# Editing a nanobody against an HTH cro/C1-type protein

The target is a bacterial HTH cro/C1-type domain-containing protein.

Target sequence: MIRQPENFPEQVKEVRRQLGLSQEELAHALGVSFATVNRWENGKTMPSKLAQRQFVSFCMDKNIDPTTGTGKP

Starting nanobody, numbered sequentially like the target: EVQLVESGGGTVQPGGSLRLSCEVSGTGYRIGLEGWDRQAPGKQRELVATILFGTSINYADSVKGRFAISRDKDKNTVYLEMNNLKPEDTAVYYCDVLGKGLLTGRKYRSWGQGTQVTVSS

Predicted complex (target, then binder):
């Protein structure tokens, strides 16, 4: 069976939880608009390739594991 | 240094299937983004599919329902299963990885040399 999971919204929420940030504060840190972060968390849009790279790079720079709430060793 | 070995390309008829593989070799790194891009002659390179932090999977609209990306953690290999192939899928497919060295702390981004997929009738 071909799986089509959509975990990006949950990863974005987890990053905000770990950093104690609002959507506006996360948007500022990522260099995107509040509306963009809101749409990501609500599953309204697939992030562009650039947005995906920015998000991943941000997590790596901050040493954040966005899967901590759901990731297992 | 992380190295990528791509395989699985070839020529098939419309409706056919191929499975691309990208083996990510090396040690001491954490992968944050892994996936596939493609570039057809005369066109811009485009995203096909990605996995973010091993769980968030994203597909281009043009391949949803036909392509499946997956990862074999034991082999550090990323697969792209391509089904119901169409002539417009003809392109060079590139494996794309963004990661971080655990010892160095440096981010790296690696591209393969590409593997040709040709769908001809």
């Amino acid at each position: 069976m071909i799986r089509q999971p959509e975990n990006f919204p949950e990863q974005v929420k987890e990053v905000r939880r770990q950093l104690g940030l609002s959507q506006e504060e996360l948007a500022h840190a990522l260099g995107v608009s509040f509306a963009t972060v809101n749409r990501w968390e609500n599953g309204k849009t697939m992030p562009s390739k650039l947005a995906q790279r920015q998000f991943v790079s941000f997590c790596m720079d901050k040493n954040i594991d966005p899967t901590t709430g759901t990731g297992k060793p | 240094e992380v190295q990528l070995v791509e395989s699985g390309g070839g020529t098939v008829q419309p409706g056919g299937s191929l499975r691309l593989s990208c083996e990510v070799s090396g040690t001491g790194y954490r992968i944050g983004l892994e996936g596939w891009d493609r570039q057809a002659p005369g066109k811009q390179r485009e995203l096909v599919a990605t996995i973010l932090f091993g769980t968030s999977i994203n597909y281009a609209d043009s391949v949803k329902g036909r392509f499946a990306i997956s990862r074999d953690k034991d082999k550090n290999t990323v697969y792209l299963e391509m089904n119901n192939l169409k002539p417009e899928d003809t392109a060079v497919y590139y494996c794309d990885v963004l990661g971080k060295g655990l010892l160095t702390g440096r981010k790296y981004r690696s591209w393969g040399q590409g593997t040709q997929v040709t769908v001809s009738s």

All structures and outcomes here are computed predictions, and none has been checked by experiment.

## Mutant 1

Q: The starting nanobody is our first template, the design to beat. Its CDR2 residue I57 grazes target E6, and its CDR3 residue R109 lies against target R53. What does I57L/R109L do?

A: The modelled interface improves, and this becomes the template. L109 still packs against target R53, while L57 makes no lasting contact. Removing repulsion between the arginines is the likely benefit, though neither edit is tested alone.

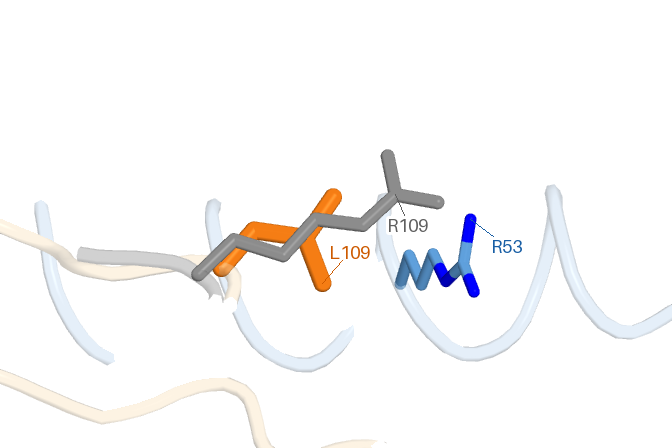
R109L beside target R53, with the old side chain gray, the new one orange and target residues blue. Only one of the repeated predictions is pictured each time, with dashes for its possible hydrogen bonds; the description keeps to bonds found in a majority of the models.

## Mutant 2

Q: Binder L52 in CDR2 rests on target F8, Q52 and V56, its backbone hydrogen-bonded to Q11. Binder Y59 brushes target M46. How does L52N/Y59W fare?

A: It scores far below the template, with no reliable docking. Polar asparagine probably suits this largely hydrophobic patch poorly, though the tryptophan may contribute.

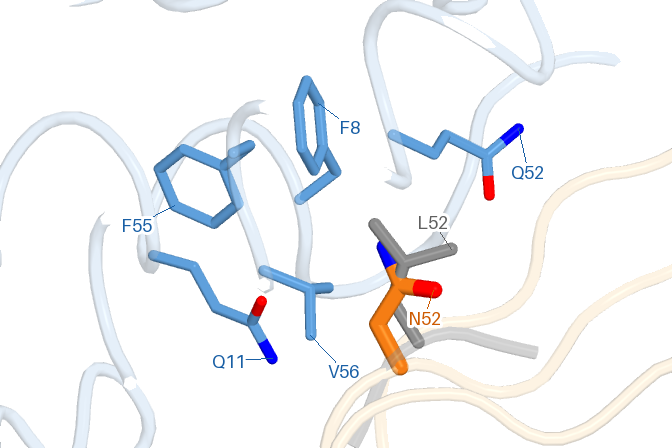
L52N among target F8, Q11, Q52, F55 and V56.

## Mutant 3

Q: In CDR3, G99 only skims target M60, and Y108 has no regular partner. Does G99A/Y108V matter?

A: The prediction is essentially unchanged, so the template stays. A99 likewise skims target M60 and V108 stays clear, suggesting that neither side chain contributes much.

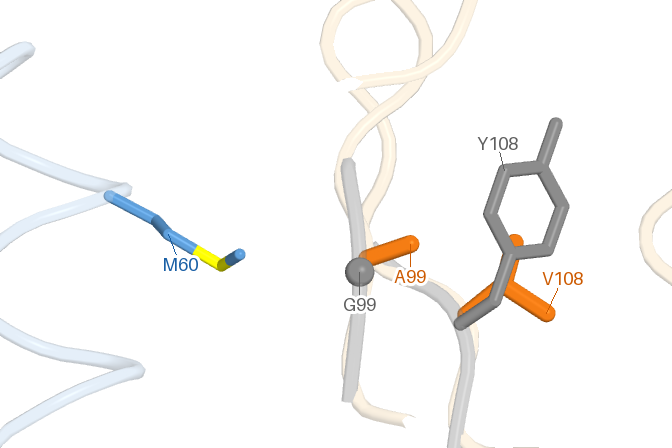
G99A/Y108V with target M60.

## Mutant 4

Q: In CDR2, T50 packs against target K49 and Q52 and hydrogen-bonds to the latter, while N58 touches target M46. What about T50S/N58S?

A: It comes out behind in the prediction. Both serines hydrogen-bond to target Q52, and S58 still touches M46, but S50 loses threonine's packing. The missing methyl group may be worth more than the added hydrogen bond.

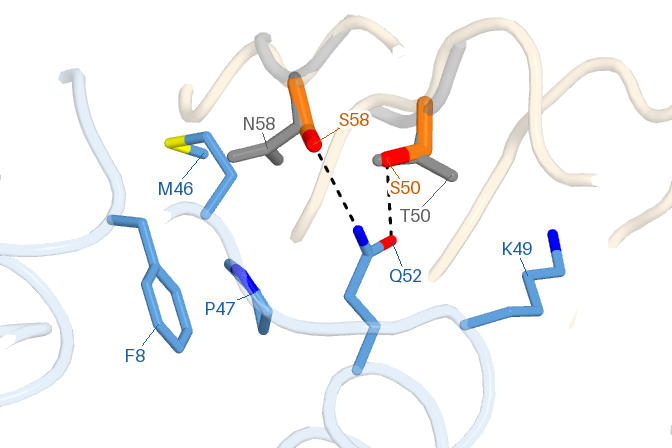
T50S/N58S near target M46, K49 and Q52.

## Mutant 5

Q: Binder G32 in CDR1 hardly reaches target V56 and M60, while binder L52 lies on target F8, Q52 and V56. What follows from G32R/L52I?

A: The pair is predicted to improve binding and is carried forward. R32 packs against target M60, and I52 trades V56 for packing on Q11 and F55. Binder F53 also picks up target D65, and binder L98 picks up M60. Arginine's long side chain plausibly fills space that glycine leaves empty.

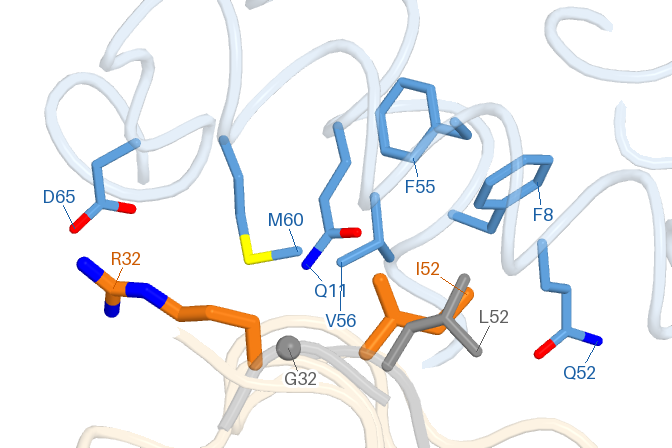
G32R/L52I with target F8, Q11, F55, M60 and D65.

## Mutant 6

Q: In CDR2, T55 hydrogen-bonds to target Q11 and touches T67, while Y59 sits at the edge of target M46. Where does T55P/Y59Q land?

A: Far below the template, without a dependable bound structure. Proline removes the hydroxyl and constrains the backbone, which could upset the loop at target Q11. The effect of Q59 cannot be separated.

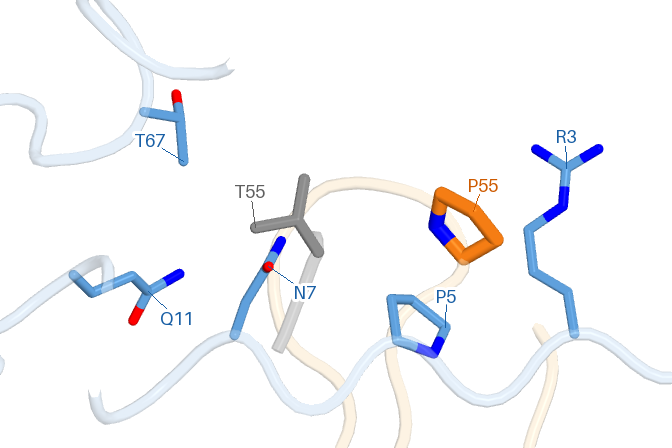
T55P overlaid on the template's pose, near target N7, Q11 and T67.

## Mutant 7

Q: Binder T50 both packs against and hydrogen-bonds to target Q52, and binder L57 grazes target E6. What happens with T50L/L57D?

A: The modelled interface deteriorates sharply, and the placement becomes uncertain. Leucine is bulkier than threonine and cannot replace its hydrogen bond, while aspartate brings negative charge near target E6. Either could be responsible.

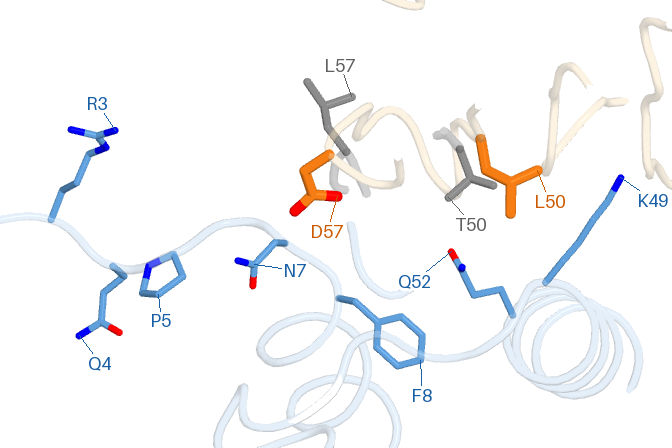
T50L/L57D with target P5, F8, K49 and Q52.

## Mutant 8

Q: L33 in CDR1 lies across target Q52, R53 and V56, and G99 in CDR3 skims target M60. What is the effect of L33V/G99S?

A: This is expected to be a much weaker binder, and no convincing complex emerges. Since binder position 99 tolerates alanine, suspicion falls on valine being too short to reach the target helix, although serine is not cleared.

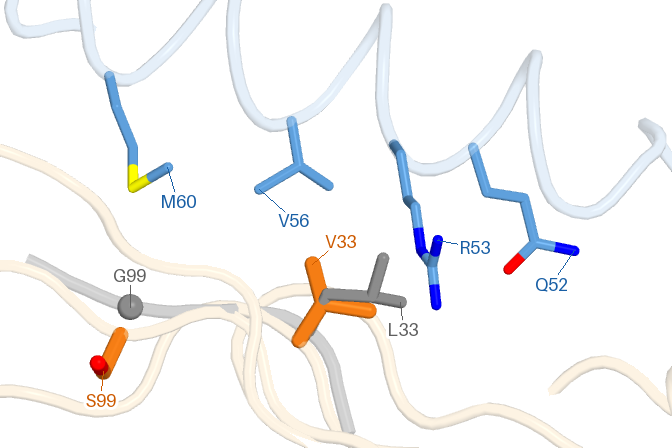
L33V/G99S overlaid on the template's pose, with target Q52, R53, V56 and M60.

## Mutant 9

Q: Binder L57 is at the fringe, by target E6, while L98 in CDR3 covers target R53, V56 and M60. How about L57I/L98R?

A: It falls far behind in the prediction, with no trustworthy docking. The starting nanobody docks with I57, so R98 is the likelier cause. It would put a positive charge on a hydrophobic patch beside target R53.

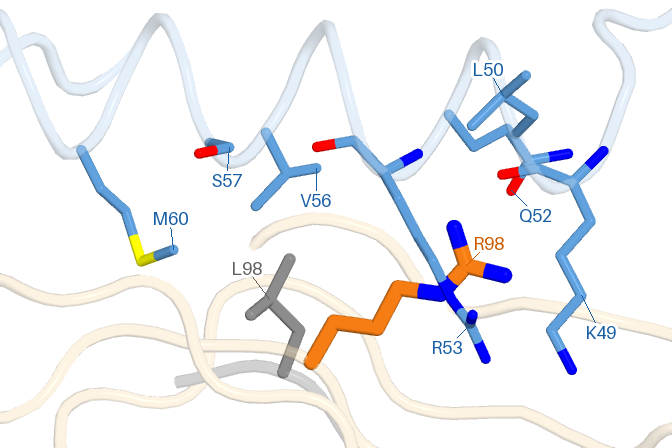
L98R overlaid on the template's pose, near target R53, V56 and M60.

## Mutant 10

Q: S56 in CDR2 touches target N7 and hydrogen-bonds to the backbone of F8. Its neighbour L57 brushes target E6. What does S56H/L57F bring?

A: It is predicted to impair binding severely. H56 keeps the hydrogen bond and adds packing on target F8, while F57 finds no stable partner. However, binder I52 loses target F55 and its backbone bond to Q11, and binder F53 loses target D65. The larger rings may push CDR2 out of position.

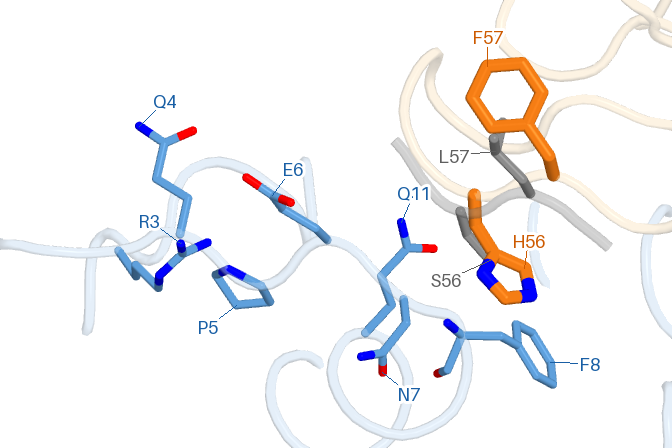
S56H/L57F beside target E6, N7, F8 and Q11.

## Mutant 11

Q: Binder R32 leans on target M60. So does K100 in CDR3, which also hydrogen-bonds to that residue's backbone and to target N63. How does R32L/K100W compare?

A: It scores below the template. L32 touches target V56 and M60, and W100 retains the M60 packing but not lysine's hydrogen bonds. Binder L33 and L98 also lose some packing. This end of the target helix, near acidic D61 and D65, seems to prefer positively charged hydrogen-bond donors.

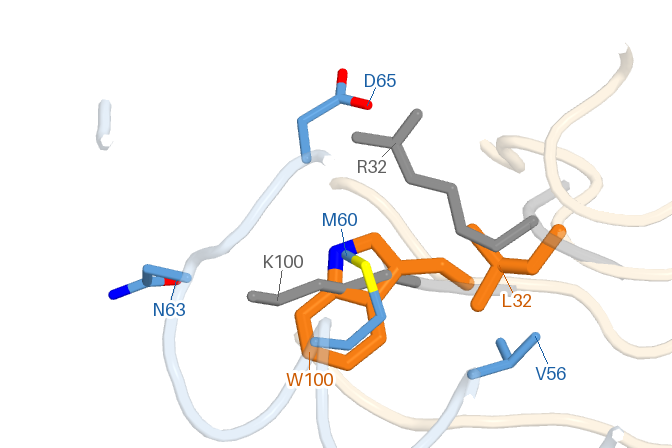
R32L/K100W with target V56, M60, N63 and D65.

## Mutant 12

Q: Binder N58 touches target M46, and binder L109 rests against target R53. What comes of N58F/L109I?

A: The modelled interface deteriorates. F58 spreads over target F8, M46, P47 and Q52, but I109 lets go of R53. Binder I52 loses its backbone bond to target Q11, and binder T50 its packing on target Q52. The ring's new contacts may come at its neighbours' expense.

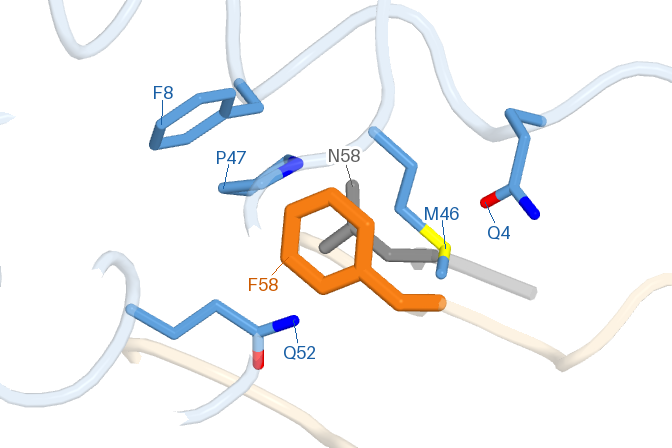
N58F among target F8, M46, P47 and Q52.

## Mutant 13

Q: With binder L57 just reaching target E6 and binder L109 against target R53, what does L57W/L109Q do?

A: The mutant is expected to be a weaker binder. W57 packs against target P5, Q109 hydrogen-bonds to target R53, and binder K64 forms a salt bridge with target E6. These gains do not explain the result. Lost packing, of binder I52 on target F55 and binder F53 on target D65, may outweigh them.

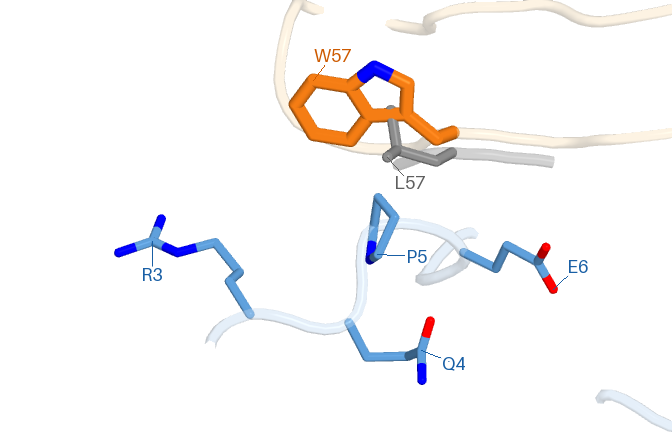
L57W near target R3, Q4, P5 and E6.

## Mutant 14

Q: F53 in CDR2 nestles among target V56, C59, D65 and P66, and binder L98 covers target R53, V56 and M60. What is the outcome of F53I/L98F?

A: It scores far below the template, and its position on the target is unresolved. Both sites remain hydrophobic, so shape probably matters: isoleucine may underfill one, or phenylalanine overcrowd the other.

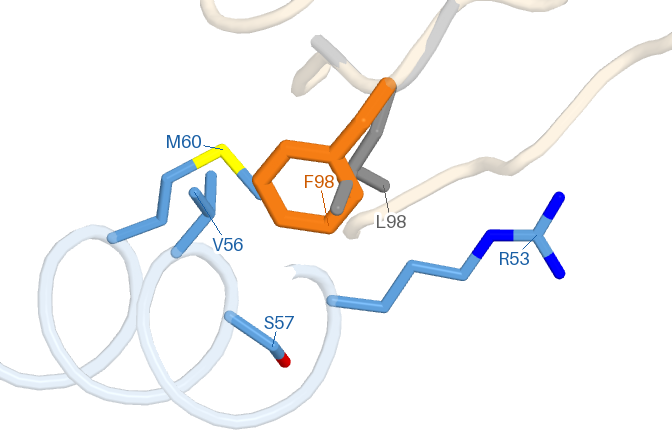
L98F overlaid on the template's pose, with target R53, V56, S57 and M60.

## Mutant 15

Q: Binder I52 contacts target F8, Q11, Q52 and F55, while binder G99 skims target M60. Where does I52L/G99A end up?

A: About level in the prediction, and the template stands. L52 regains target V56, gives up packing on Q11 and F55, and keeps the backbone bond. A99 remains peripheral. Leucine and isoleucine appear interchangeable here, which suggests that G32R supplies most of the gain in mutant 5.

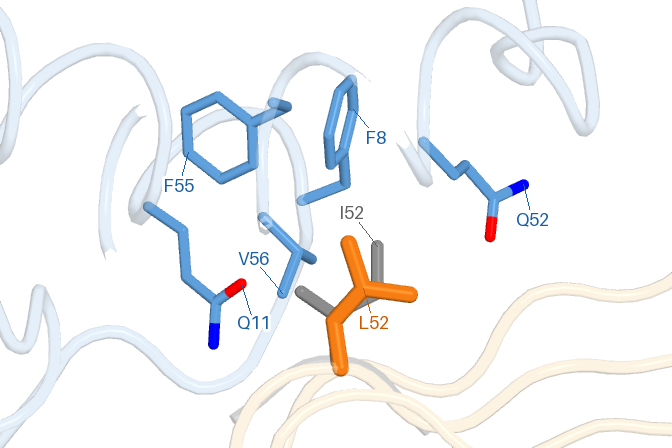
I52L among target F8, Q11, Q52, F55 and V56.

## Mutant 16

Q: Binder T50 hydrogen-bonds to target Q52, and binder S56 sits by target N7, bonded to the F8 backbone. What should we expect of T50Q/S56K?

A: It is predicted to impair binding greatly, leaving no credible docked arrangement. Both replacements can form hydrogen bonds, but they are longer. Together with mutants 7 and 10, this hints at limited room at one or both sites.

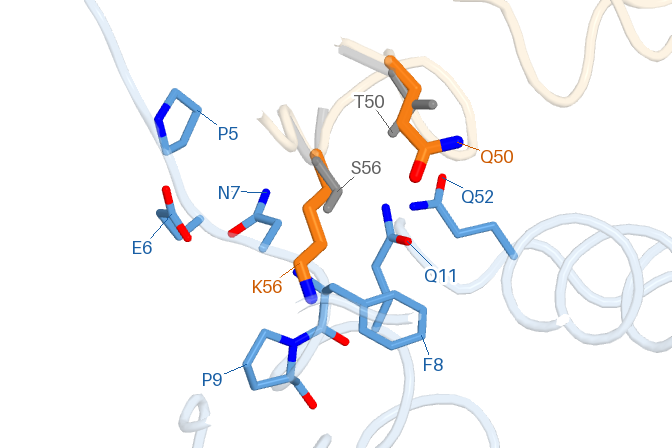
T50Q/S56K overlaid on the template's pose, near target N7, F8 and Q52.

## Mutant 17

Q: Binder S56 touches target N7 and bonds to the F8 backbone, while G101 in CDR3 has no consistent target contact. How does S56A/G101D do?

A: It comes out ahead in the prediction and becomes the template. A56 keeps target N7 without the hydrogen bond, and D101 stays off the target. Binder F53 gains packing on target Q11 and binder K107 on target D61, while binder I52 loses target F55. A small residue may let CDR2 settle closer, but the contacts do not show which edit helps.

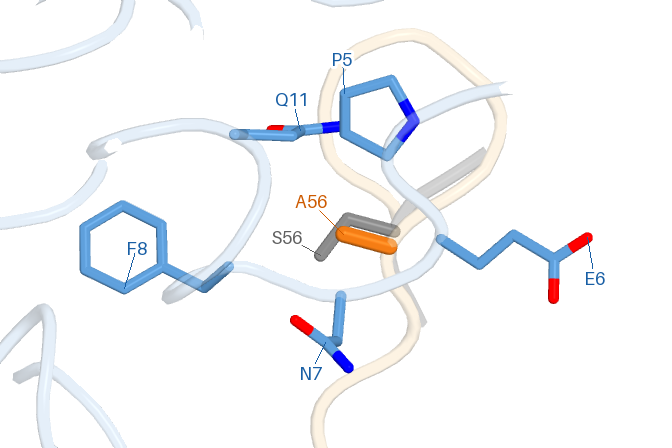
S56A beside target P5, E6, N7, F8 and Q11.

## What this target wants

The best design carries G32R/L52I/S56A/I57L/G101D/R109L. It scores far above the starting nanobody, with a confidently modelled interface.

Final sequence: EVQLVESGGGTVQPGGSLRLSCEVSGTGYRIRLEGWDRQAPGKQRELVATIIFGTALNYADSVKGRFAISRDKDKNTVYLEMNNLKPEDTAVYYCDVLGKDLLTGRKYLSWGQGTQVTVSS

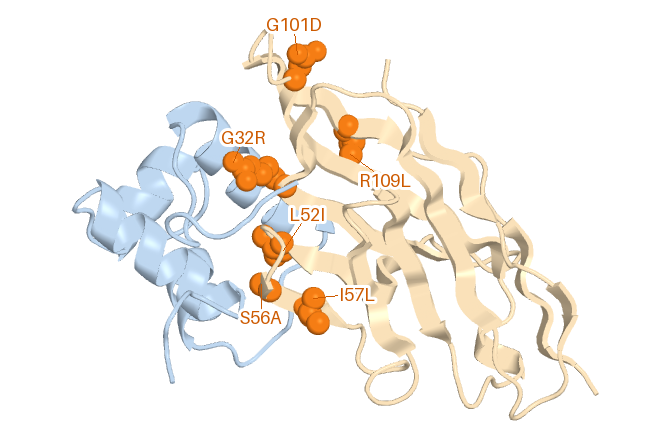
The whole final complex, with the target pale blue, the binder pale orange and side chains that differ from the start as orange spheres.

The predictions favor well-fitted hydrophobic side chains at the centre: leucine at binder 33 and 98 over target R53 and V56, isoleucine or leucine at binder 52 against target F8, and phenylalanine at binder 53 by target C59 and P66.

Around that core, they favor retaining binder T50 and T55, which hydrogen-bond to target Q52 and Q11 respectively, with a small residue at binder 56. Long, positive side chains suit the region around target M60: binder R32 pairs with target D65, binder K107 with target D61, and binder K100 bonds to target N63. Framework D37 and CDR3 D96 pair with target K49 in the model, though neither is varied.

The predictions argue against positive charge beside target R53, where leucine suits binder 109, and against polar or reshaped core residues, proline at binder 55, and added bulk at binder 50 or 56 to 58. Because the edits come in pairs, these preferences for individual positions remain inferences.